# Designing a minibinder against a halobacterial output domain

The target was the halobacterial output domain-containing protein from Halohasta.

Target sequence: MIEDLSPTPADSTGTQTHSFTPSADQSIDVSIIRAVASVSGVDPLSLEPRLYDVVDPDALKRLLNSASSEMRITFLFGVYEVSVTGDGHIFVRDDTTAVQ

Starting binder sequence: SSLIKLEPEIYINGKDVLIVLRSKNFVYYYKFRFEDGKFKLIEVKKYKDENVKPKDVVEKIKEIKIGLPKEILEIIKEQ

Computed backbone of the complex, before any changes:
């Protein structure tokens, strides 16, 4: 059951952000899925929600294809805040793992 | 106080894209929806301090760095 309250992380209420560098040999959507799965500690094939249930693939790719390398697009993916830059860097913030 | 360049915040949820133009004394929200291969503006919300003139916000918006899709930037500049 999920009525448990989790304590605040030991290093304060701060956000932990995990960063992932671009990979030339995989598409951005695969990179996002793998990044979030890595932070979650789950198999990418088991990852929920599915990426394209939370963002439209054509809209995302249209933004990224027209972006400068500095442009940053942010969305929620389950309990994570995910950001992707125009040059393909991915940031996953997981400060909401069981609390707030 | 010092003038800070305007850096858009870009959020996506499904087909909806929210562009937030935020500065010290104003914040403008532009909500777009991706339909038929295009971004269509569906909502604009503008908030500013009383002493901020609309023309000063327009001038700051014109200073936006290249980093937004051209079709979105053109629509924002028309608003």
């Amino acid at each position: 059951m999920i009525e448990d309250l989790s304590p605040t992380p030991a290093d304060s209420t701060g956000t932990q952000t995990h960063s992932f560098t671009p990979s030339a040999d995989q598409s951005i959507d695969v990179s996002i899925i793998r990044a979030v799965a890595s932070v979650s500690g789950v198999d990418p094939l088991s990852l929920e929600p599915r990426l394209y249930d939370v963002v439209d693939p054509d809209a995302l790719k249209r933004l990224l294809n027209s972006a400068s390398s500095e442009m940053r697009i942010t969305f929620l993916f389950g309990v994570y805040e995910v950001s992707v830059t125009g040059d393909g860097h991915i940031f996953v913030r997981d400060d909401t793992t069981a609390v707030q | 106080s010092s003038l800070i360049k305007l850096e858009p915040e870009i959020y996506i949820n499904g087909k909806d894209v929210l562009i937030v133009l935020r500065s010290k004394n104003f914040v403008y929200y532009y909500k777009f929806r991706f339909e038929d291969g295009k971004f269509k503006l569906i909502e604009v919300k503008k908030y500013k301090d009383e002493n901020v003139k609309p023309k000063d916000v327009v001038e700051k918006i014109k200073e936006i760095k290249i980093g937004l899709p051209k079709e979105i930037l053109e629509i924002i500049k028309e608003q």

Every structure and binding outcome here was predicted by computation, and none was measured.

## Variant 1

With p.Ile12Asn+p.Gly14Phe+p.Lys15His+p.Gly67Asp in the binder, computed binding went down. Ile12 had nestled among target Val55, Ala59, Leu60, Ile73 and Phe75, of which asparagine kept only Val55. His15 hydrogen-bonded to target Asp56 in place of a salt bridge, and Asp67 bonded to target Ser68 but sat near the like-charged Glu70. Poorer hydrophobic burial and charge pairing probably both contributed. The starting sequence remained the working design.

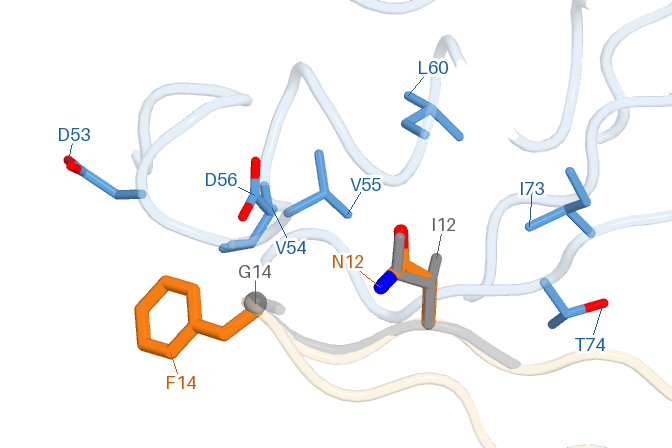
Substitutions p.Ile12Asn+p.Gly14Phe near target Val54, Val55 and Ile73, with old side chains gray, new ones orange and target residues blue. In every panel, a dashed line is a polar contact in that particular model; some don't hold up in repeat predictions, and the text doesn't count them.

## Variant 2

Predicted affinity decreased sharply with p.Ile10Glu+p.Ile12Glu+p.Lys15Val, and the binder could not be placed reliably. The isoleucines of its first strand had covered hydrophobic target residues, including Val55, Met71 and Ile73, where burying carboxylates would likely be costly.

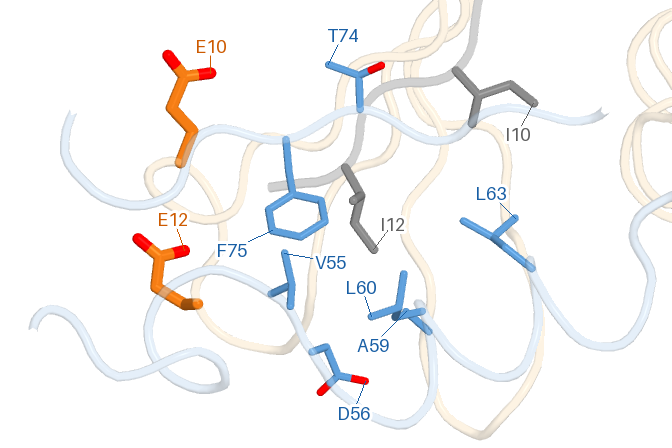
Substitutions p.Ile10Glu+p.Ile12Glu laid onto the earlier pose, near target Val55, Leu60 and Leu63.

## Variant 3

The predicted effect of p.Lys38Trp+p.Gly67Gln+p.Pro69Tyr was strongly negative, leaving no dependable pose. Binder Pro69 had rested against target Leu63 and Ser66, while Lys38 and Gly67 only grazed the surface. Larger side chains may not have fitted the loop.

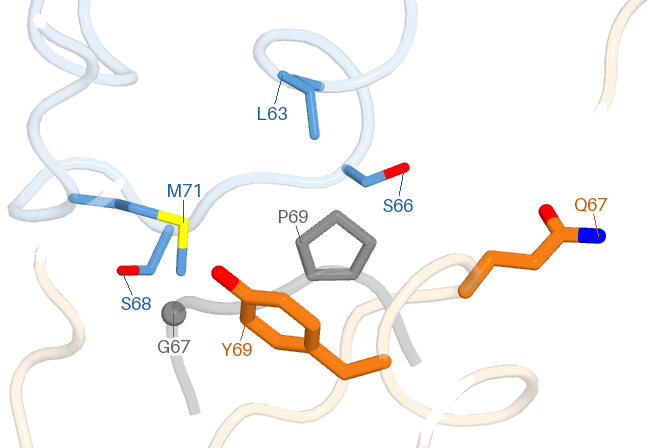
Substitutions p.Gly67Gln+p.Pro69Tyr beside target Leu63, Ser66, Ser68 and Met71.

## Variant 4

After p.Phe34Leu+p.Phe39Val+p.Glu71Asn, the modelled interface deteriorated severely and its geometry became uncertain. The binder's phenylalanines had covered the target helix around Ala59 and Arg62, and its Glu71 had paired with that arginine. Smaller, neutral replacements presumably loosened the hold on this helix.

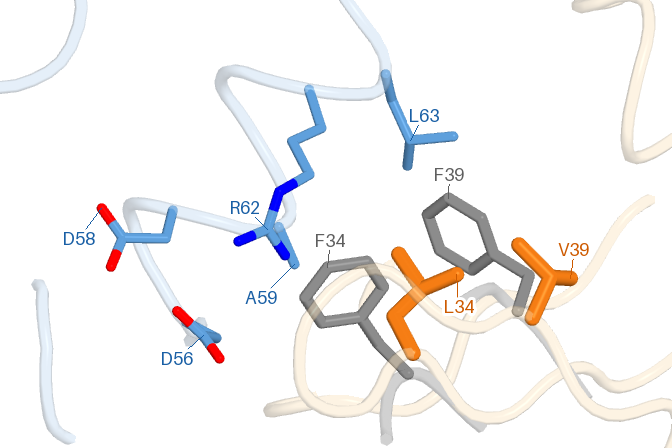
Substitutions p.Phe34Leu+p.Phe39Val with target Ala59, Arg62 and Leu63.

## Variant 5

Computed binding went far down with p.Ile12Gln+p.Asn13Ser+p.Leu68Pro+p.Glu71Tyr, and no trustworthy complex emerged. The set made the binder's hydrophobic position 12 polar and removed the charge that had paired with target Arg62. Either could have mattered, as could proline's constraint on the loop.

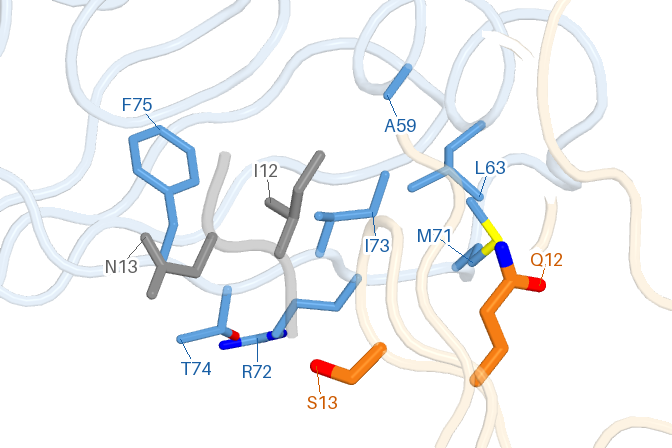
Substitutions p.Ile12Gln+p.Asn13Ser overlaid on the earlier pose, near target Ile73, Thr74 and Phe75.

## Variant 6

For p.Lys15His+p.Phe34Val+p.Pro69Thr, predicted affinity decreased. His15 traded the salt bridge to target Asp56 for a hydrogen bond. Val34 touched target Asp56 and Ala59 but missed Asp58 and Arg62, which the ring had reached, and Thr69 merely brushed the helix. Several modest losses seem to have added up.

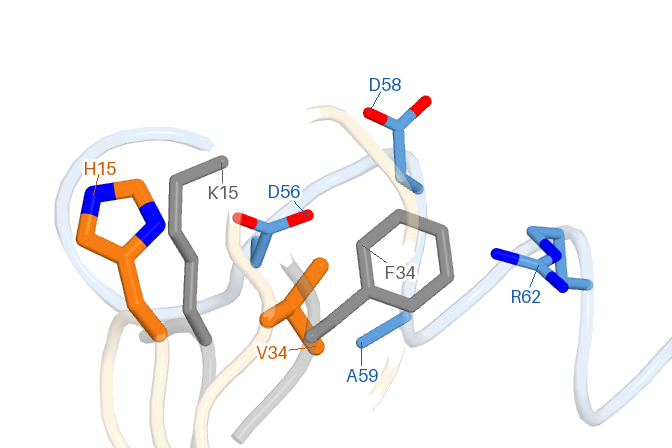
Substitutions p.Lys15His+p.Phe34Val beside target Asp56, Asp58, Ala59 and Arg62.

## Variant 7

The set p.Asn13Met+p.Gly37Phe+p.Leu68Gly+p.Ile72Pro had a large negative predicted effect, with the pose left unresolved. The backbone of binder Gly37 had hydrogen-bonded to target Arg62. Phenylalanine may have strained that turn, and Pro72 may have disturbed the binder's second helix.

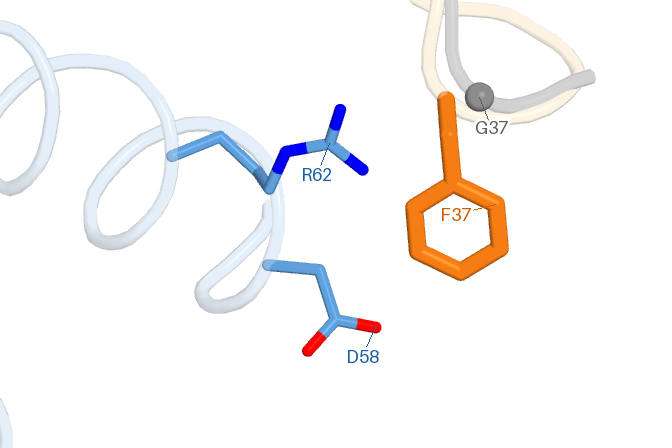
Substitution p.Gly37Phe near target Asp58 and Arg62.

## Variant 8

With p.Phe39Met+p.Gly67Thr+p.Pro69Phe, computed binding went down steeply, and no reliable arrangement was found. Binder Phe39 and Pro69 had both leaned on target Leu63, so a flexible chain and a bulkier ring plausibly spoiled the fit around it.

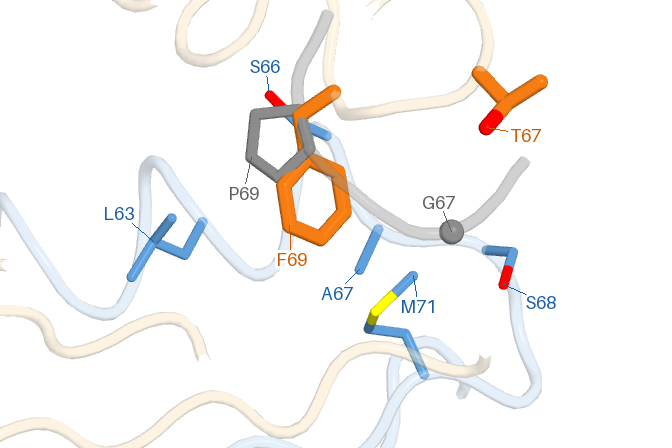
Substitutions p.Gly67Thr+p.Pro69Phe with target Leu63, Ser66 and Met71.

## Variant 9

The modelled interface deteriorated greatly under p.Ile10Val+p.Gly14Phe+p.Lys15Leu+p.Phe39Tyr, although the strand's backbone bonds survived. Leu15 could not form the salt bridge to target Asp56. Tyr39 hydrogen-bonded to the backbone of target Ala59, where phenylalanine had made nonpolar contact, and binder Phe34 lost target Asp58. These changes only partly explain so large a drop.

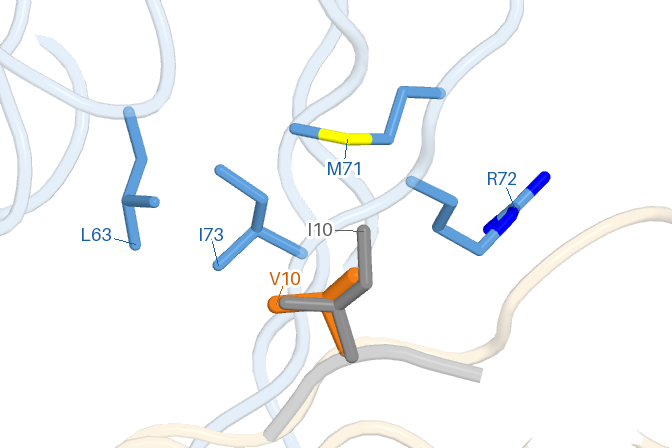
Substitution p.Ile10Val near target Leu63, Met71 and Ile73.

## Variant 10

Introducing p.Ile10Asp+p.Gly14Met+p.Phe39Gln+p.Ile66Thr decreased predicted affinity greatly and left the docking uncertain. Binder Ile10 had lain against target Met71 and Ile73, and Phe39 against the target helix. Polar replacements probably suited these largely greasy surfaces poorly.

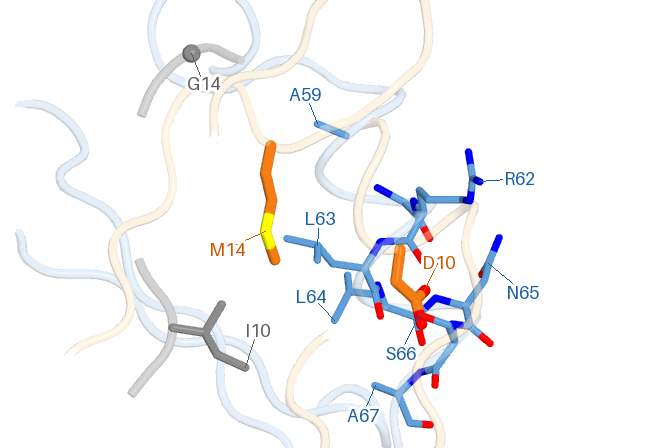
Substitutions p.Ile10Asp+p.Gly14Met superposed on the earlier pose, with target Ala59, Arg62 and Leu63.

## Variant 11

The predicted effect of p.Ile10Phe+p.Ile12Phe+p.Gly14Val was negative. The old contacts persisted, while Phe12 added target Leu63 and Val14 leaned on target Val54, so lost contacts do not explain it. Crowding by the rings or strain in the former glycine turn is possible.

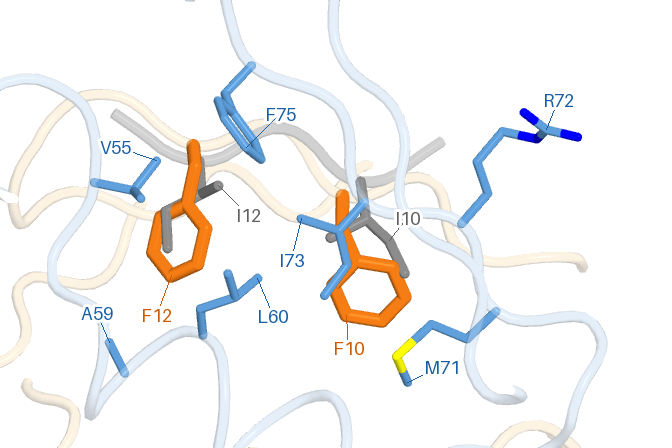
Substitutions p.Ile10Phe+p.Ile12Phe among target Val55, Leu60, Met71 and Ile73.

## Variant 12

On making p.Ile10Tyr+p.Tyr11Asn+p.Gly14Thr+p.Lys38Glu, computed binding went down heavily, and the binder shifted. Tyr10 kept only its backbone bond to target Thr74, Asn11 lost touch with that residue, and Thr14 lacked glycine's backbone bonds to target Val54 and Asp56. The first strand and its turn appear to have been unseated.

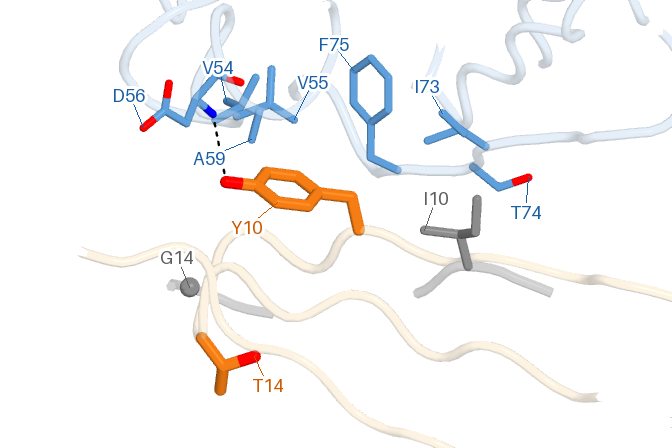
Substitutions p.Ile10Tyr+p.Gly14Thr near target Val54, Asp56 and Thr74, with the old binder laid onto the new pose.

## Variant 13

With p.Pro8Ala+p.Ile64Gln+p.Lys65Gly, predicted affinity increased, and this became the working design. None of these positions had steadily touched the target. Now Ala8 met target Met71, and the backbones of binder Gly65 and Ile66 hydrogen-bonded to target Ser68, while Gln64 stayed clear. Binder Ile10 and Ile12 gained target Leu63, though Ile12 gave up Ala59 and Phe75.

Removing proline may have relaxed the strand, and glycine's flexibility may have let the loop approach, but their contributions cannot be separated.

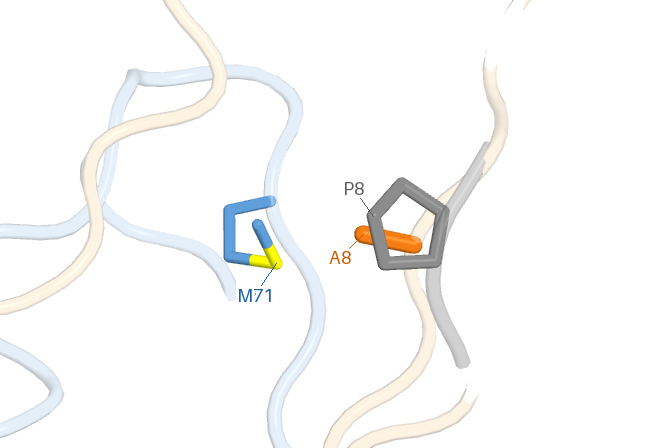
Substitution p.Pro8Ala beside target Met71.

## Variant 14

Against the new working design, p.Ile10Ala+p.Gly65Asp+p.Gly67Leu+p.Leu68Thr had a strongly negative predicted effect. In a shifted pose, Ala10 gained a backbone bond to target Arg72 but lost Leu63 and Met71. The binder loop from 65 to 68 let go of target Ala67, Ser68 and Met71, perhaps because its shape depended on the glycines.

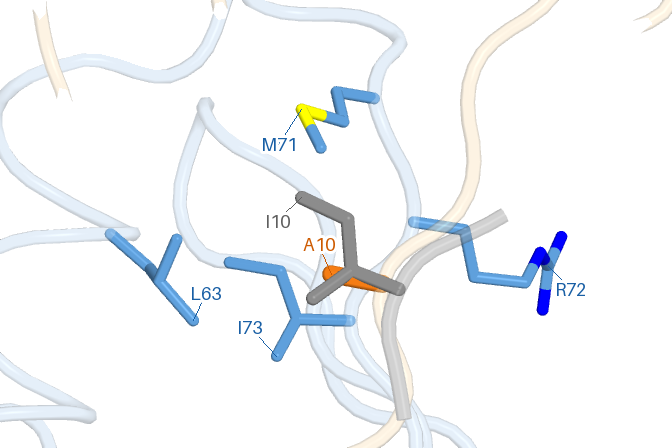
Substitution p.Ile10Ala with target Leu63, Met71, Arg72 and Ile73.

## Variant 15

Predicted affinity decreased steeply with p.Gly14Tyr+p.Phe34Glu+p.Gly67Val. Glu34 formed a salt bridge with target Arg62, but put a negative charge beside target Asp56 and Asp58 where a ring had been. The binder loop also lost backbone bonds to target Ala67 and Ser68, whereas Tyr14 kept those of the turn. Repulsion and a loosened loop probably outweighed the new ion pair.

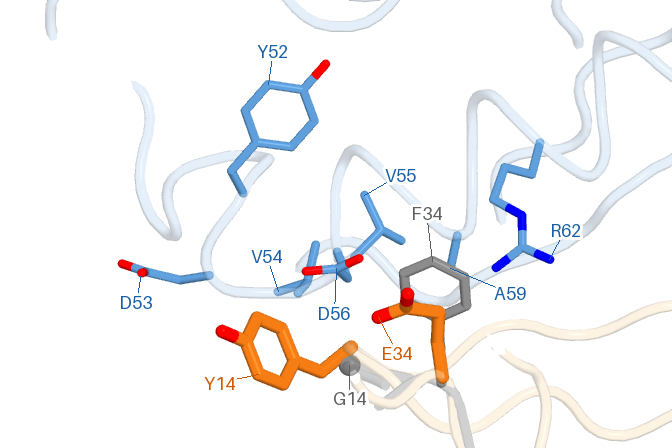
Substitutions p.Gly14Tyr+p.Phe34Glu near target Val54, Asp56 and Arg62.

## Variant 16

Under p.Ile12Leu+p.Asn13Ser+p.Val44Lys, the modelled interface deteriorated badly. Leu12 reproduced isoleucine's contacts, Ser13 still skimmed target Val54, and position 44 remained off the interface. Elsewhere, binder Phe39 lost target Ala59, and the loop lost backbone pairing with target Ala67 and Ser68. Contacts at the substituted sites do not explain this.

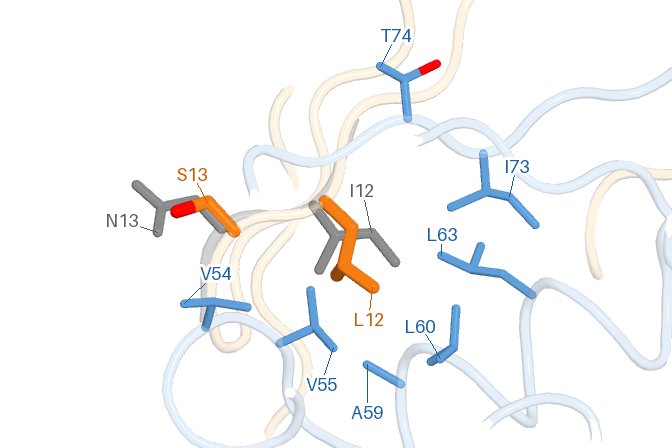
Substitutions p.Ile12Leu+p.Asn13Ser beside target Val54, Val55, Leu60 and Ile73.

## Variant 17

The combination p.Tyr11Arg+p.Ile12His+p.Leu68Asp sent computed binding far down, without a credible pose. Binder Tyr11 had lain over target Thr74, Ile12 in the hydrophobic patch, and Leu68 against target Met71. Polar or charged groups were presumably poor stand-ins.

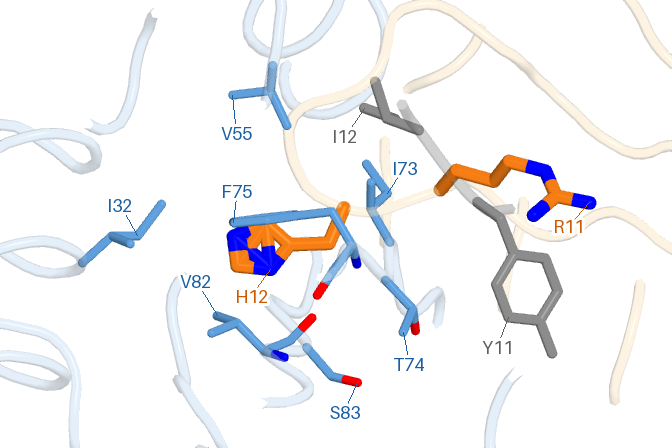
Substitutions p.Tyr11Arg+p.Ile12His placed on the earlier pose, near target Val55, Ile73 and Thr74.

## Variant 18

For p.Tyr11Asn+p.Ile12Asn+p.Lys15Arg+p.Leu68Ile, the predicted effect was very negative. The binder moved, and its positions 11, 12 and 15 lost all steady contact, even though arginine preserved the charge. Binder Leu6 and Ala8 made new contacts along target Met71 to Ile73, suggesting that the strand slid without a hydrophobic anchor at 12.

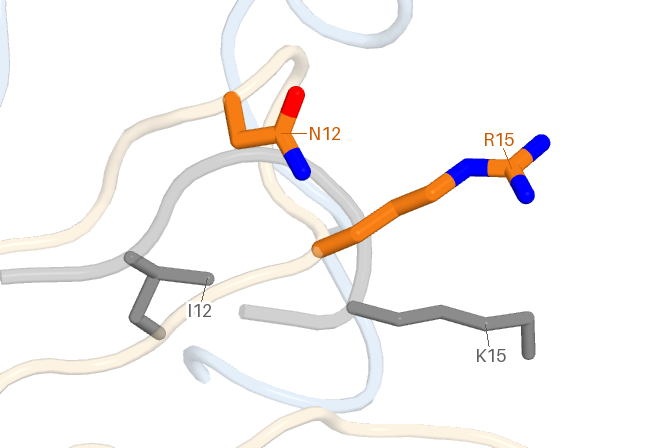
Substitutions p.Ile12Asn+p.Lys15Arg, with the old binder laid onto the new pose and no target residue near enough to draw.

## Variant 19

With p.Ile10Ala+p.Ile12Leu+p.Arg33Leu+p.Lys45Phe, computed binding went up, and the set was kept. Ala10 gave up target Leu63 and Met71 but retained Ile73, and its backbone bonded to target Arg72 as well as Thr74. Leu12 preserved isoleucine's contacts, while Leu33 and Phe45 made no steady ones. Binder Val17, Phe39 and Gly67 lost target Leu63, Ala59 and Ala67, respectively.

Longer strand pairing or an effect on the binder's fold may have helped. However, p.Ile10Ala and p.Ile12Leu had each appeared in a much poorer variant, so neither can take the credit alone.

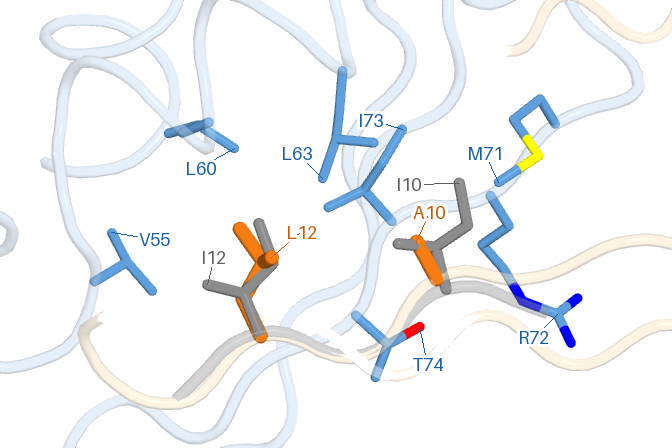
Substitutions p.Ile10Ala+p.Ile12Leu among target Val55, Leu60, Arg72, Ile73 and Thr74.

## The final design and what the target favors

Variant 19 was the best overall, with predicted binding far above that of the start. It carried p.Pro8Ala+p.Ile64Gln+p.Lys65Gly from variant 13 together with p.Ile10Ala+p.Ile12Leu+p.Arg33Leu+p.Lys45Phe.

Final binder sequence: SSLIKLEAEAYLNGKDVLIVLRSKNFVYYYKFLFEDGKFKLIEVFKYKDENVKPKDVVEKIKEQGIGLPKEILEIIKEQ

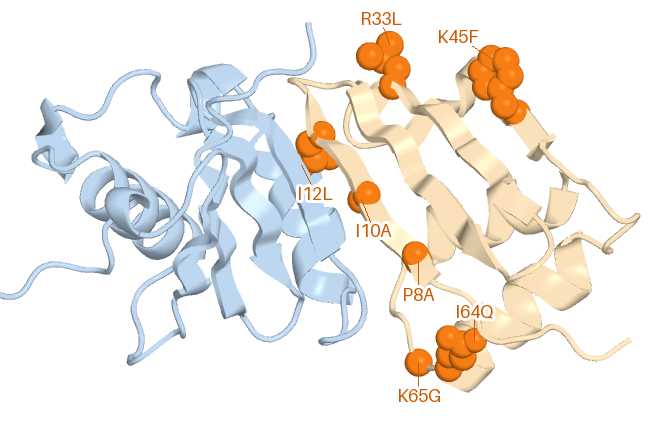
The final complex, with the target pale blue, the binder pale orange and side chains that differ from the start as orange spheres.

Because substitutions always came in groups, preferences at single positions are inferences. The predictions favor a binder strand that pairs with target Arg72 and Thr74 through the backbone of positions 10 and 12. Alanine or isoleucine served at 10, beside Tyr11, and leucine or isoleucine at 12 filled the patch formed by target Val55, Leu60, Leu63 and Ile73. In the following turn, they favor Gly14, bonded to target Val54 and Asp56, and Lys15 for the salt bridge to that aspartate.

Over the target helix, they favor binder Phe34, Phe39 and Pro69, with Glu71 and the Gly37 backbone holding target Arg62. They also favor glycines at binder 65 and 67, in a loop whose backbone reaches target Ser68 while its Ile66 and Leu68 cover target Met71.

The predictions disfavor polar, charged or aromatic residues at binder 10 and 12, side chains in place of the interface glycines, replacement of the phenylalanines, and negative charge near target Asp56, Asp58 or Glu70.